Biochemist: The target is a DUF6894 family protein from Sphingomonas.

Target sequence: MPRYRLHLRNEHIDSPDQEGVDLPDLHAARAMAVAGIRDVLAHEVQKGAIDLRGHVDITDDSGGVLETIQFRNAALVIGDSRPQSD

Starting nanobody, numbered sequentially along the chain: QVQLQESGGGSVQAGGSLTLSCAASGYTGNLSLFGWFRQAPGKENEGVAAISRYFPITTYADSVKGRFTISRDNAKDTVYLRMNSLKPEDTAIYYCASNRRGSSSREAMDYWGQGTQVTVSS

Structural biologist: Every structure and outcome here is predicted, and none rests on a binding measurement.

Biochemist: What do Y54N, F55I and I57T do together in the nanobody's CDR2?

Structural biologist: They give a far poorer predicted binder. Originally, Tyr54 rests on target Leu8, Ile13, Ser15 and Val40, Phe55 on a patch including Leu6, Leu8 and Met32, and Ile57 on Val21 and Met32. The mutant has no reliable pose, perhaps because smaller side chains cannot cover this largely hydrophobic surface. The starting design remains the incumbent.

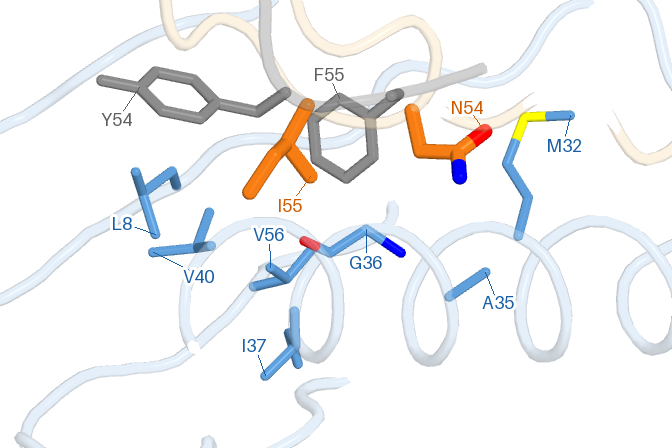
F55I and Y54N near target Leu8, Met32 and Val40, with old side chains gray, new ones orange and target residues blue. These views use one predicted model apiece and draw its polar contacts as dashes; the text follows the consensus of the predictions, so the two can differ.

Biochemist: How about G29L in CDR1, with G102R and A108D in CDR3?

Structural biologist: This mutant is superior by the score and becomes the incumbent. Arg102 keeps glycine's backbone hydrogen bond to target Glu19, loses the one to Gln18, and adds packing and a salt bridge with Asp17, plus a hydrogen bond to Gly20's backbone. Leu29 and Asp108 only graze the target. A positive charge suits this acidic loop, but the three mutations share the credit.

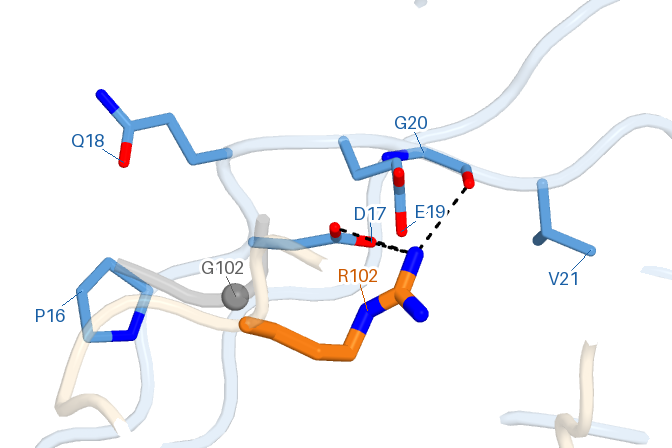
G102R beside target Asp17, Glu19 and Gly20.

Biochemist: And I57V on that background?

Structural biologist: It is expected to hurt badly, so it is dropped. Valine still touches target Met32 but no longer reaches Val21, and the binder's Phe55 loses target Ala33 and Val56. One missing carbon seems to loosen the surrounding packing.

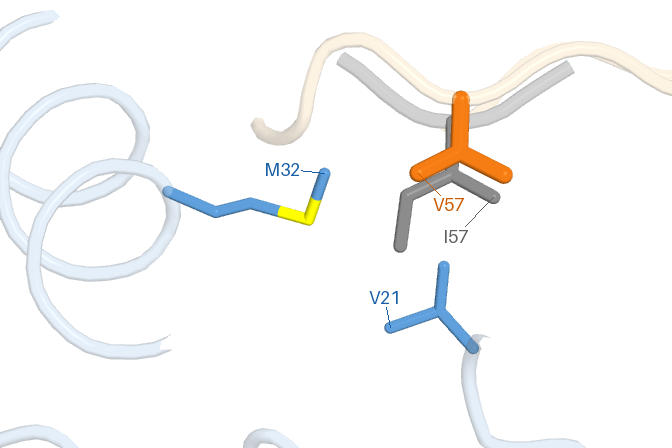
I57V with target Val21 and Met32.

Biochemist: What about L29S, R101Y and R102G?

Structural biologist: That mutant is much less likely to bind, by the model, and the incumbent stays. Arg101 and Arg102 held the target's loop from Asp17 to Gly20, while Leu29 contributed little contact. No dependable pose remains. Losing both arginines is a plausible cause, though untested apart from L29S.

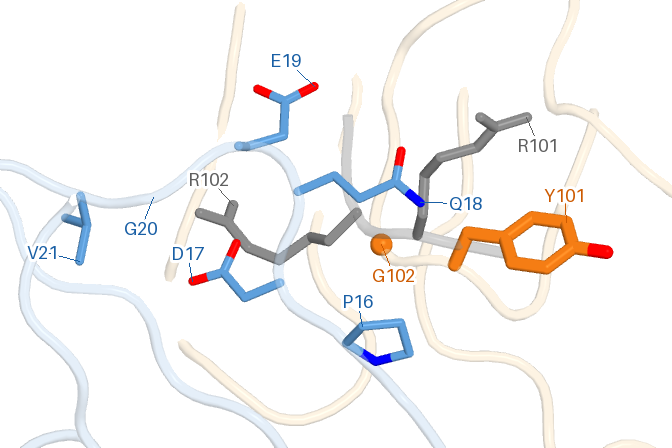
R102G and R101Y along target Pro16 to Val21.

Biochemist: What does Y54M do alone?

Structural biologist: By the score it is far inferior, and it is discarded. Methionine keeps target Leu8 and Val40 but trades Ile13 and Ser15 for Gly36 and Ile37. The pose shifts, breaking the salt bridge from the binder's framework Arg72 to target Asp39. Hydrophobicity alone is apparently insufficient.

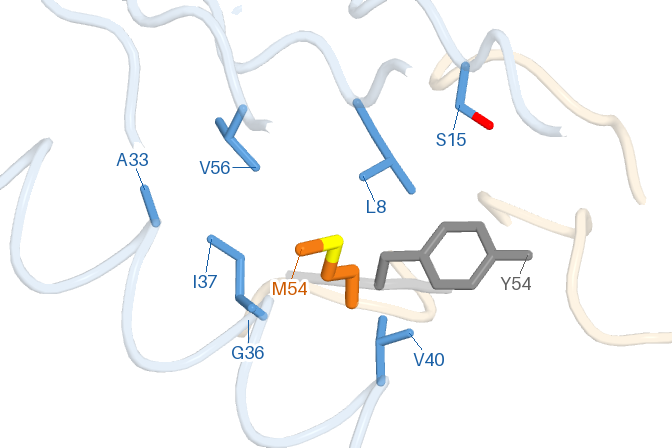
Y54M among target Leu8, Gly36, Ile37 and Val40.

Biochemist: And Y54D?

Structural biologist: It is a poorer predicted binder, so tyrosine stays. Of tyrosine's partners, aspartate retains only target Leu8, and the binder's Ser32 loses its hydrogen bond to target Ser15. The ring's breadth probably matters, although the contacts don't explain why aspartate costs less than methionine.

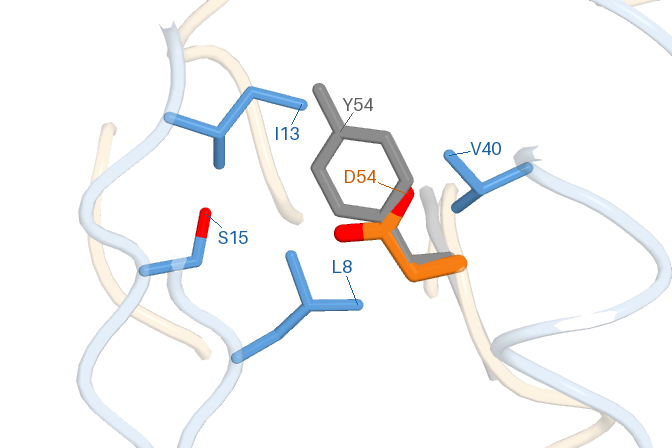
Y54D near target Leu8, Ile13, Ser15 and Val40.

Biochemist: What happens with P56F in CDR2, plus R102K and S104N in CDR3?

Structural biologist: Together they are expected to hurt greatly, and none is kept. Pro56 lay against target Met32 and Ala35, Arg102 paired with Asp17, and Ser104 hydrogen-bonded to Glu19. The model finds no convincing placement for the mutant, so I cannot divide the blame.

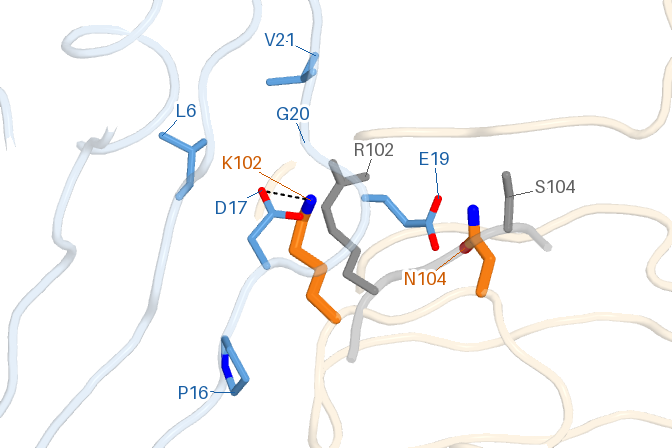
R102K and S104N near target Asp17, Glu19 and Gly20.

Biochemist: How does R101G fare?

Structural biologist: The model makes it far less likely to bind, and Arg101 stays. Arginine packed against target Gln18 and hydrogen-bonded to it, including backbone to backbone. With glycine the pose becomes uncertain, possibly because CDR3 loses its side-chain support and grows too flexible.

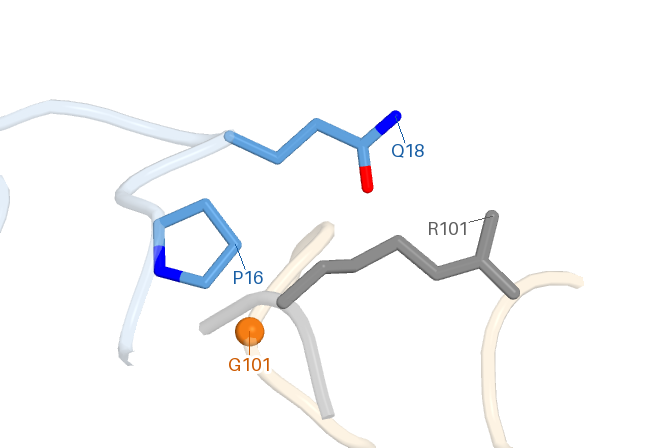
R101G laid onto the earlier design's pose, beside target Pro16 and Gln18.

Biochemist: What about F34Y in CDR1?

Structural biologist: It is a better predicted binder and takes over as incumbent. Neither ring makes steady contact with the target. However, the binder's Ser103 now packs against target Gln18, and its Asp108 hydrogen-bonds to that same residue. The added hydroxyl may act indirectly by positioning CDR3.

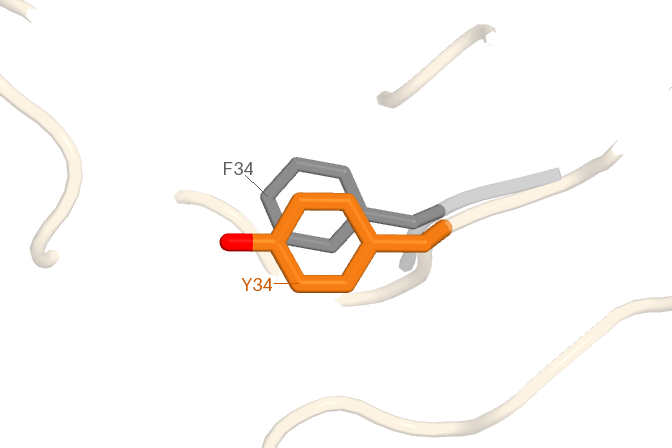
F34Y, with no target residue close enough to draw.

Biochemist: Then Y54L, I57M and R102K?

Structural biologist: The combination is far inferior by the score and is set aside. It disturbs Tyr54 and Ile57 on the hydrophobic patch and Arg102 on the acidic loop, leaving no trustworthy pose. Similar hydrophobicity and charge evidently don't suffice, though no single substitution can be blamed.

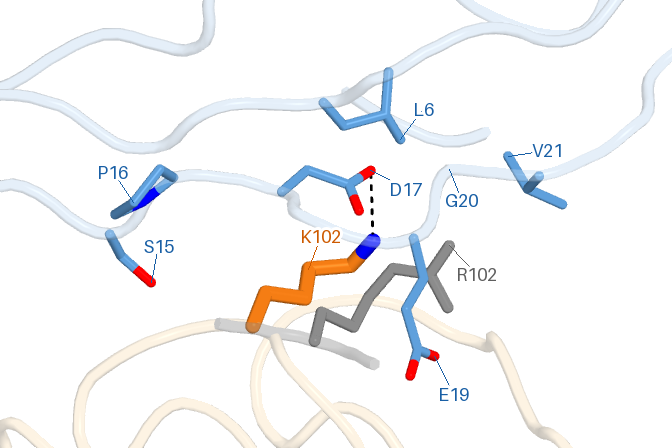
R102K near target Pro16, Asp17, Glu19 and Gly20.

Biochemist: And Y54G?

Structural biologist: Expect it to hurt severely; the incumbent stands. Glycine has nothing to replace the ring's packing on target Leu8, Ile13, Ser15 and Val40, and the model cannot settle on a pose. Tyr54 looks like an anchor.

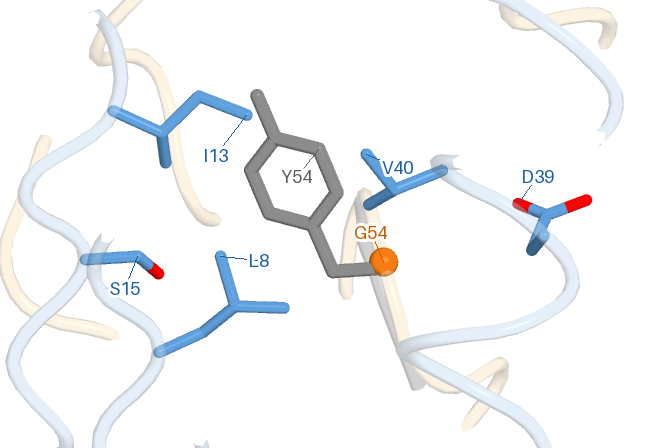
Y54G laid onto the earlier design's pose, near target Leu8, Ile13 and Val40.

Biochemist: What comes of L29G, N30R and R102S?

Structural biologist: A much poorer predicted binder, which is not kept. Leu29 brushed target His12 and Ile13, Asn30 hydrogen-bonded to Asp14's backbone, and Arg102 formed the Asp17 salt bridge. No reliable pose survives, and either CDR1 or CDR3 could be responsible.

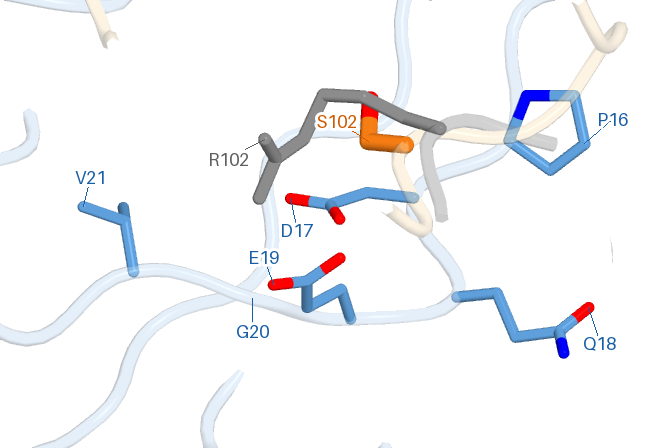
R102S laid onto the earlier design's pose, along target Pro16 to Val21.

Biochemist: How about S103N in CDR3?

Structural biologist: It is less likely to bind, by the model, so serine stays. Asparagine keeps the packing on target Gln18 and adds a hydrogen bond. Yet the binder's Arg101 loses its backbone bond to Gln18, and its Asn30 loses the bond to target Asp14. The local gain may come at the expense of the wider fit.

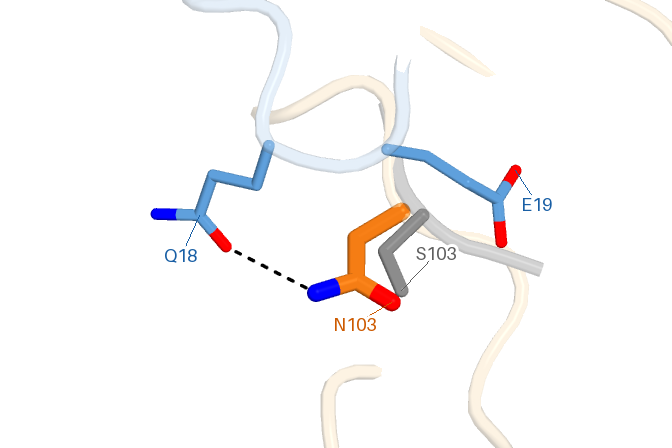
S103N beside target Gln18 and Glu19.

Biochemist: And D108N?

Structural biologist: That is inferior by the score, and Asp108 is retained. Aspartate hydrogen-bonded to target Gln18, whereas asparagine barely reaches it. Their sizes are similar, so the charged carboxylate is probably the better acceptor here.

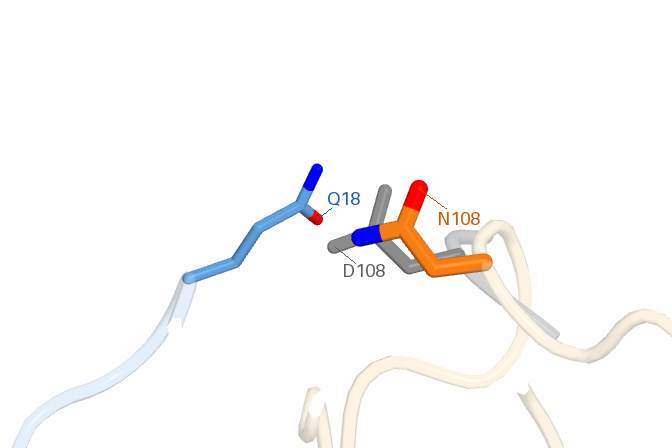
D108N beside target Gln18.

Biochemist: What does R53A do in CDR2?

Structural biologist: It is expected to help, and this mutant becomes the incumbent. Arginine only skimmed target Asp39, and alanine makes no steady contact. The binder's Tyr27 and Leu29 now pack on target His12, with Leu29 also reaching His43. Meanwhile its Tyr54 gives up target Leu8 and Ser15, and its Asn30 loses the Asp14 bond. Removing a bulky, little-used side chain may let CDR1 settle closer.

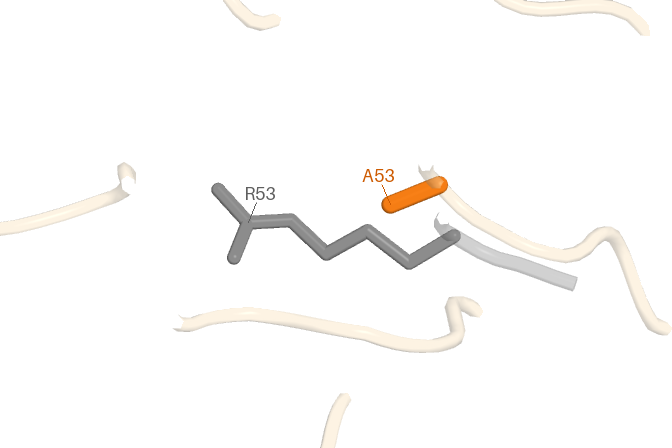
R53A, with no target residue near enough to show.

Biochemist: What about F55G?

Structural biologist: Binding is far less likely, by the model, so phenylalanine remains. Its ring packed against target Leu6, Leu8, Met32, Ala33, Gly36 and Val56. Glycine offers only a backbone hydrogen bond to Asp39, and the binder's Ile57 loses target Val21. That bond seems a poor substitute for filling a hydrophobic pocket.

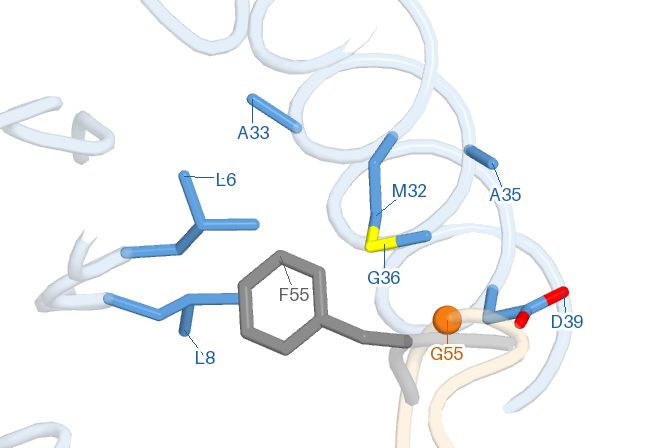
F55G near target Leu6, Leu8, Met32 and Asp39.

Biochemist: And R102S by itself?

Structural biologist: It is a far poorer predicted binder and is dropped. Serine merely brushes target Ser15 through Glu19. The Asp17 salt bridge disappears, along with hydrogen bonds to the backbones of Pro16, Gln18 and Gly20. This isolates position 102 and suggests that arginine's reach and charged tip secure the loop.

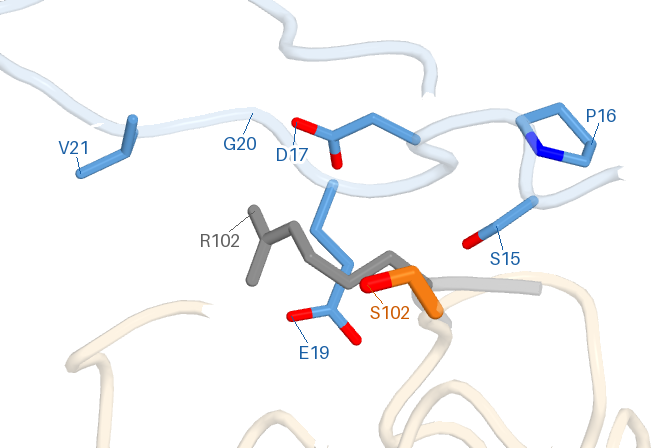
R102S near target Pro16, Asp17, Glu19 and Gly20.

Biochemist: How do Y27L and T28S in CDR1 fare with S104K?

Structural biologist: They are expected to hurt, so the incumbent is unchanged. Leu27 loses tyrosine's packing on target His12, and the binder's Leu29 loses His12 too. Ser28, like threonine, only grazes the target. Lys104 keeps a backbone hydrogen bond to target Glu19 but replaces serine's other bond with packing, forming no salt bridge. Either region could account for the decline.

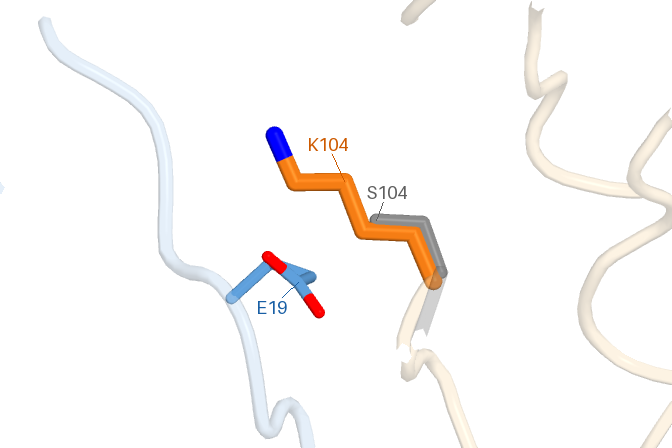
S104K beside target Glu19.

Biochemist: And R101V?

Structural biologist: It is about level by the score, and the incumbent stays. Arginine now packs on target Pro16 and Gln18, while valine keeps only Pro16. Given the glycine result on an earlier background, this position may need some side-chain bulk more than a positive charge.

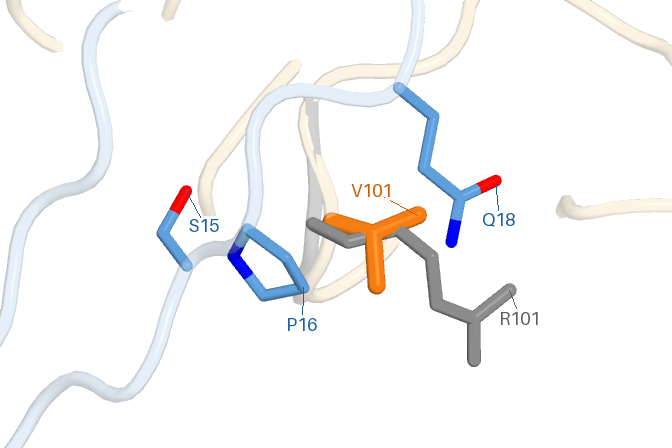
R101V near target Ser15, Pro16 and Gln18.

Biochemist: Which design is best overall?

Structural biologist: The one carrying G29L, F34Y, R53A, G102R and A108D. It is a far better predicted binder than the start, with a confidently modelled interface.

Its sequence is: QVQLQESGGGSVQAGGSLTLSCAASGYTLNLSLYGWFRQAPGKENEGVAAISAYFPITTYADSVKGRFTISRDNAKDTVYLRMNSLKPEDTAIYYCASNRRRSSSREDMDYWGQGTQVTVSS

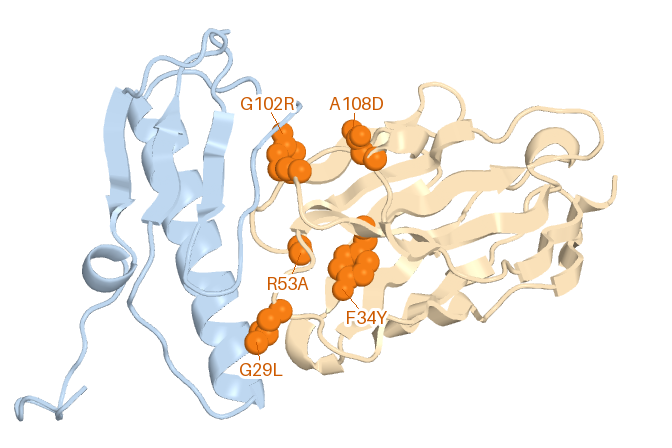
The final complex, with the target pale blue, the binder pale orange and side chains that differ from the start as orange spheres.

Biochemist: So what does this target want from a binder?

Structural biologist: The predictions favor two main grips. One is largely hydrophobic and belongs to CDR2: aromatic Phe55 in the pocket around target Leu6, Leu8 and Met32, aromatic Tyr54 against Ile13, Val40 and His43, and Ile57 long enough to reach Val21. The other is polar and belongs to CDR3: Arg102 pairs with target Asp17 and bonds to the loop's backbone, small Ser103 and Ser104 meet Gln18 and Glu19, and aspartate is preferred over asparagine at 108.

Around these, the binder's Tyr27 and Leu29 pack on target His12, while its framework Arg72 and Asp77 form salt bridges with target Asp39 and Lys47. Tyr34 and a small residue at 53 appear to help indirectly. The predictions argue against replacing the CDR2 aromatics, shortening Ile57, stripping away Arg102's side chain or putting glycine at 101, and against accepting a new hydrogen bond that disrupts existing contacts.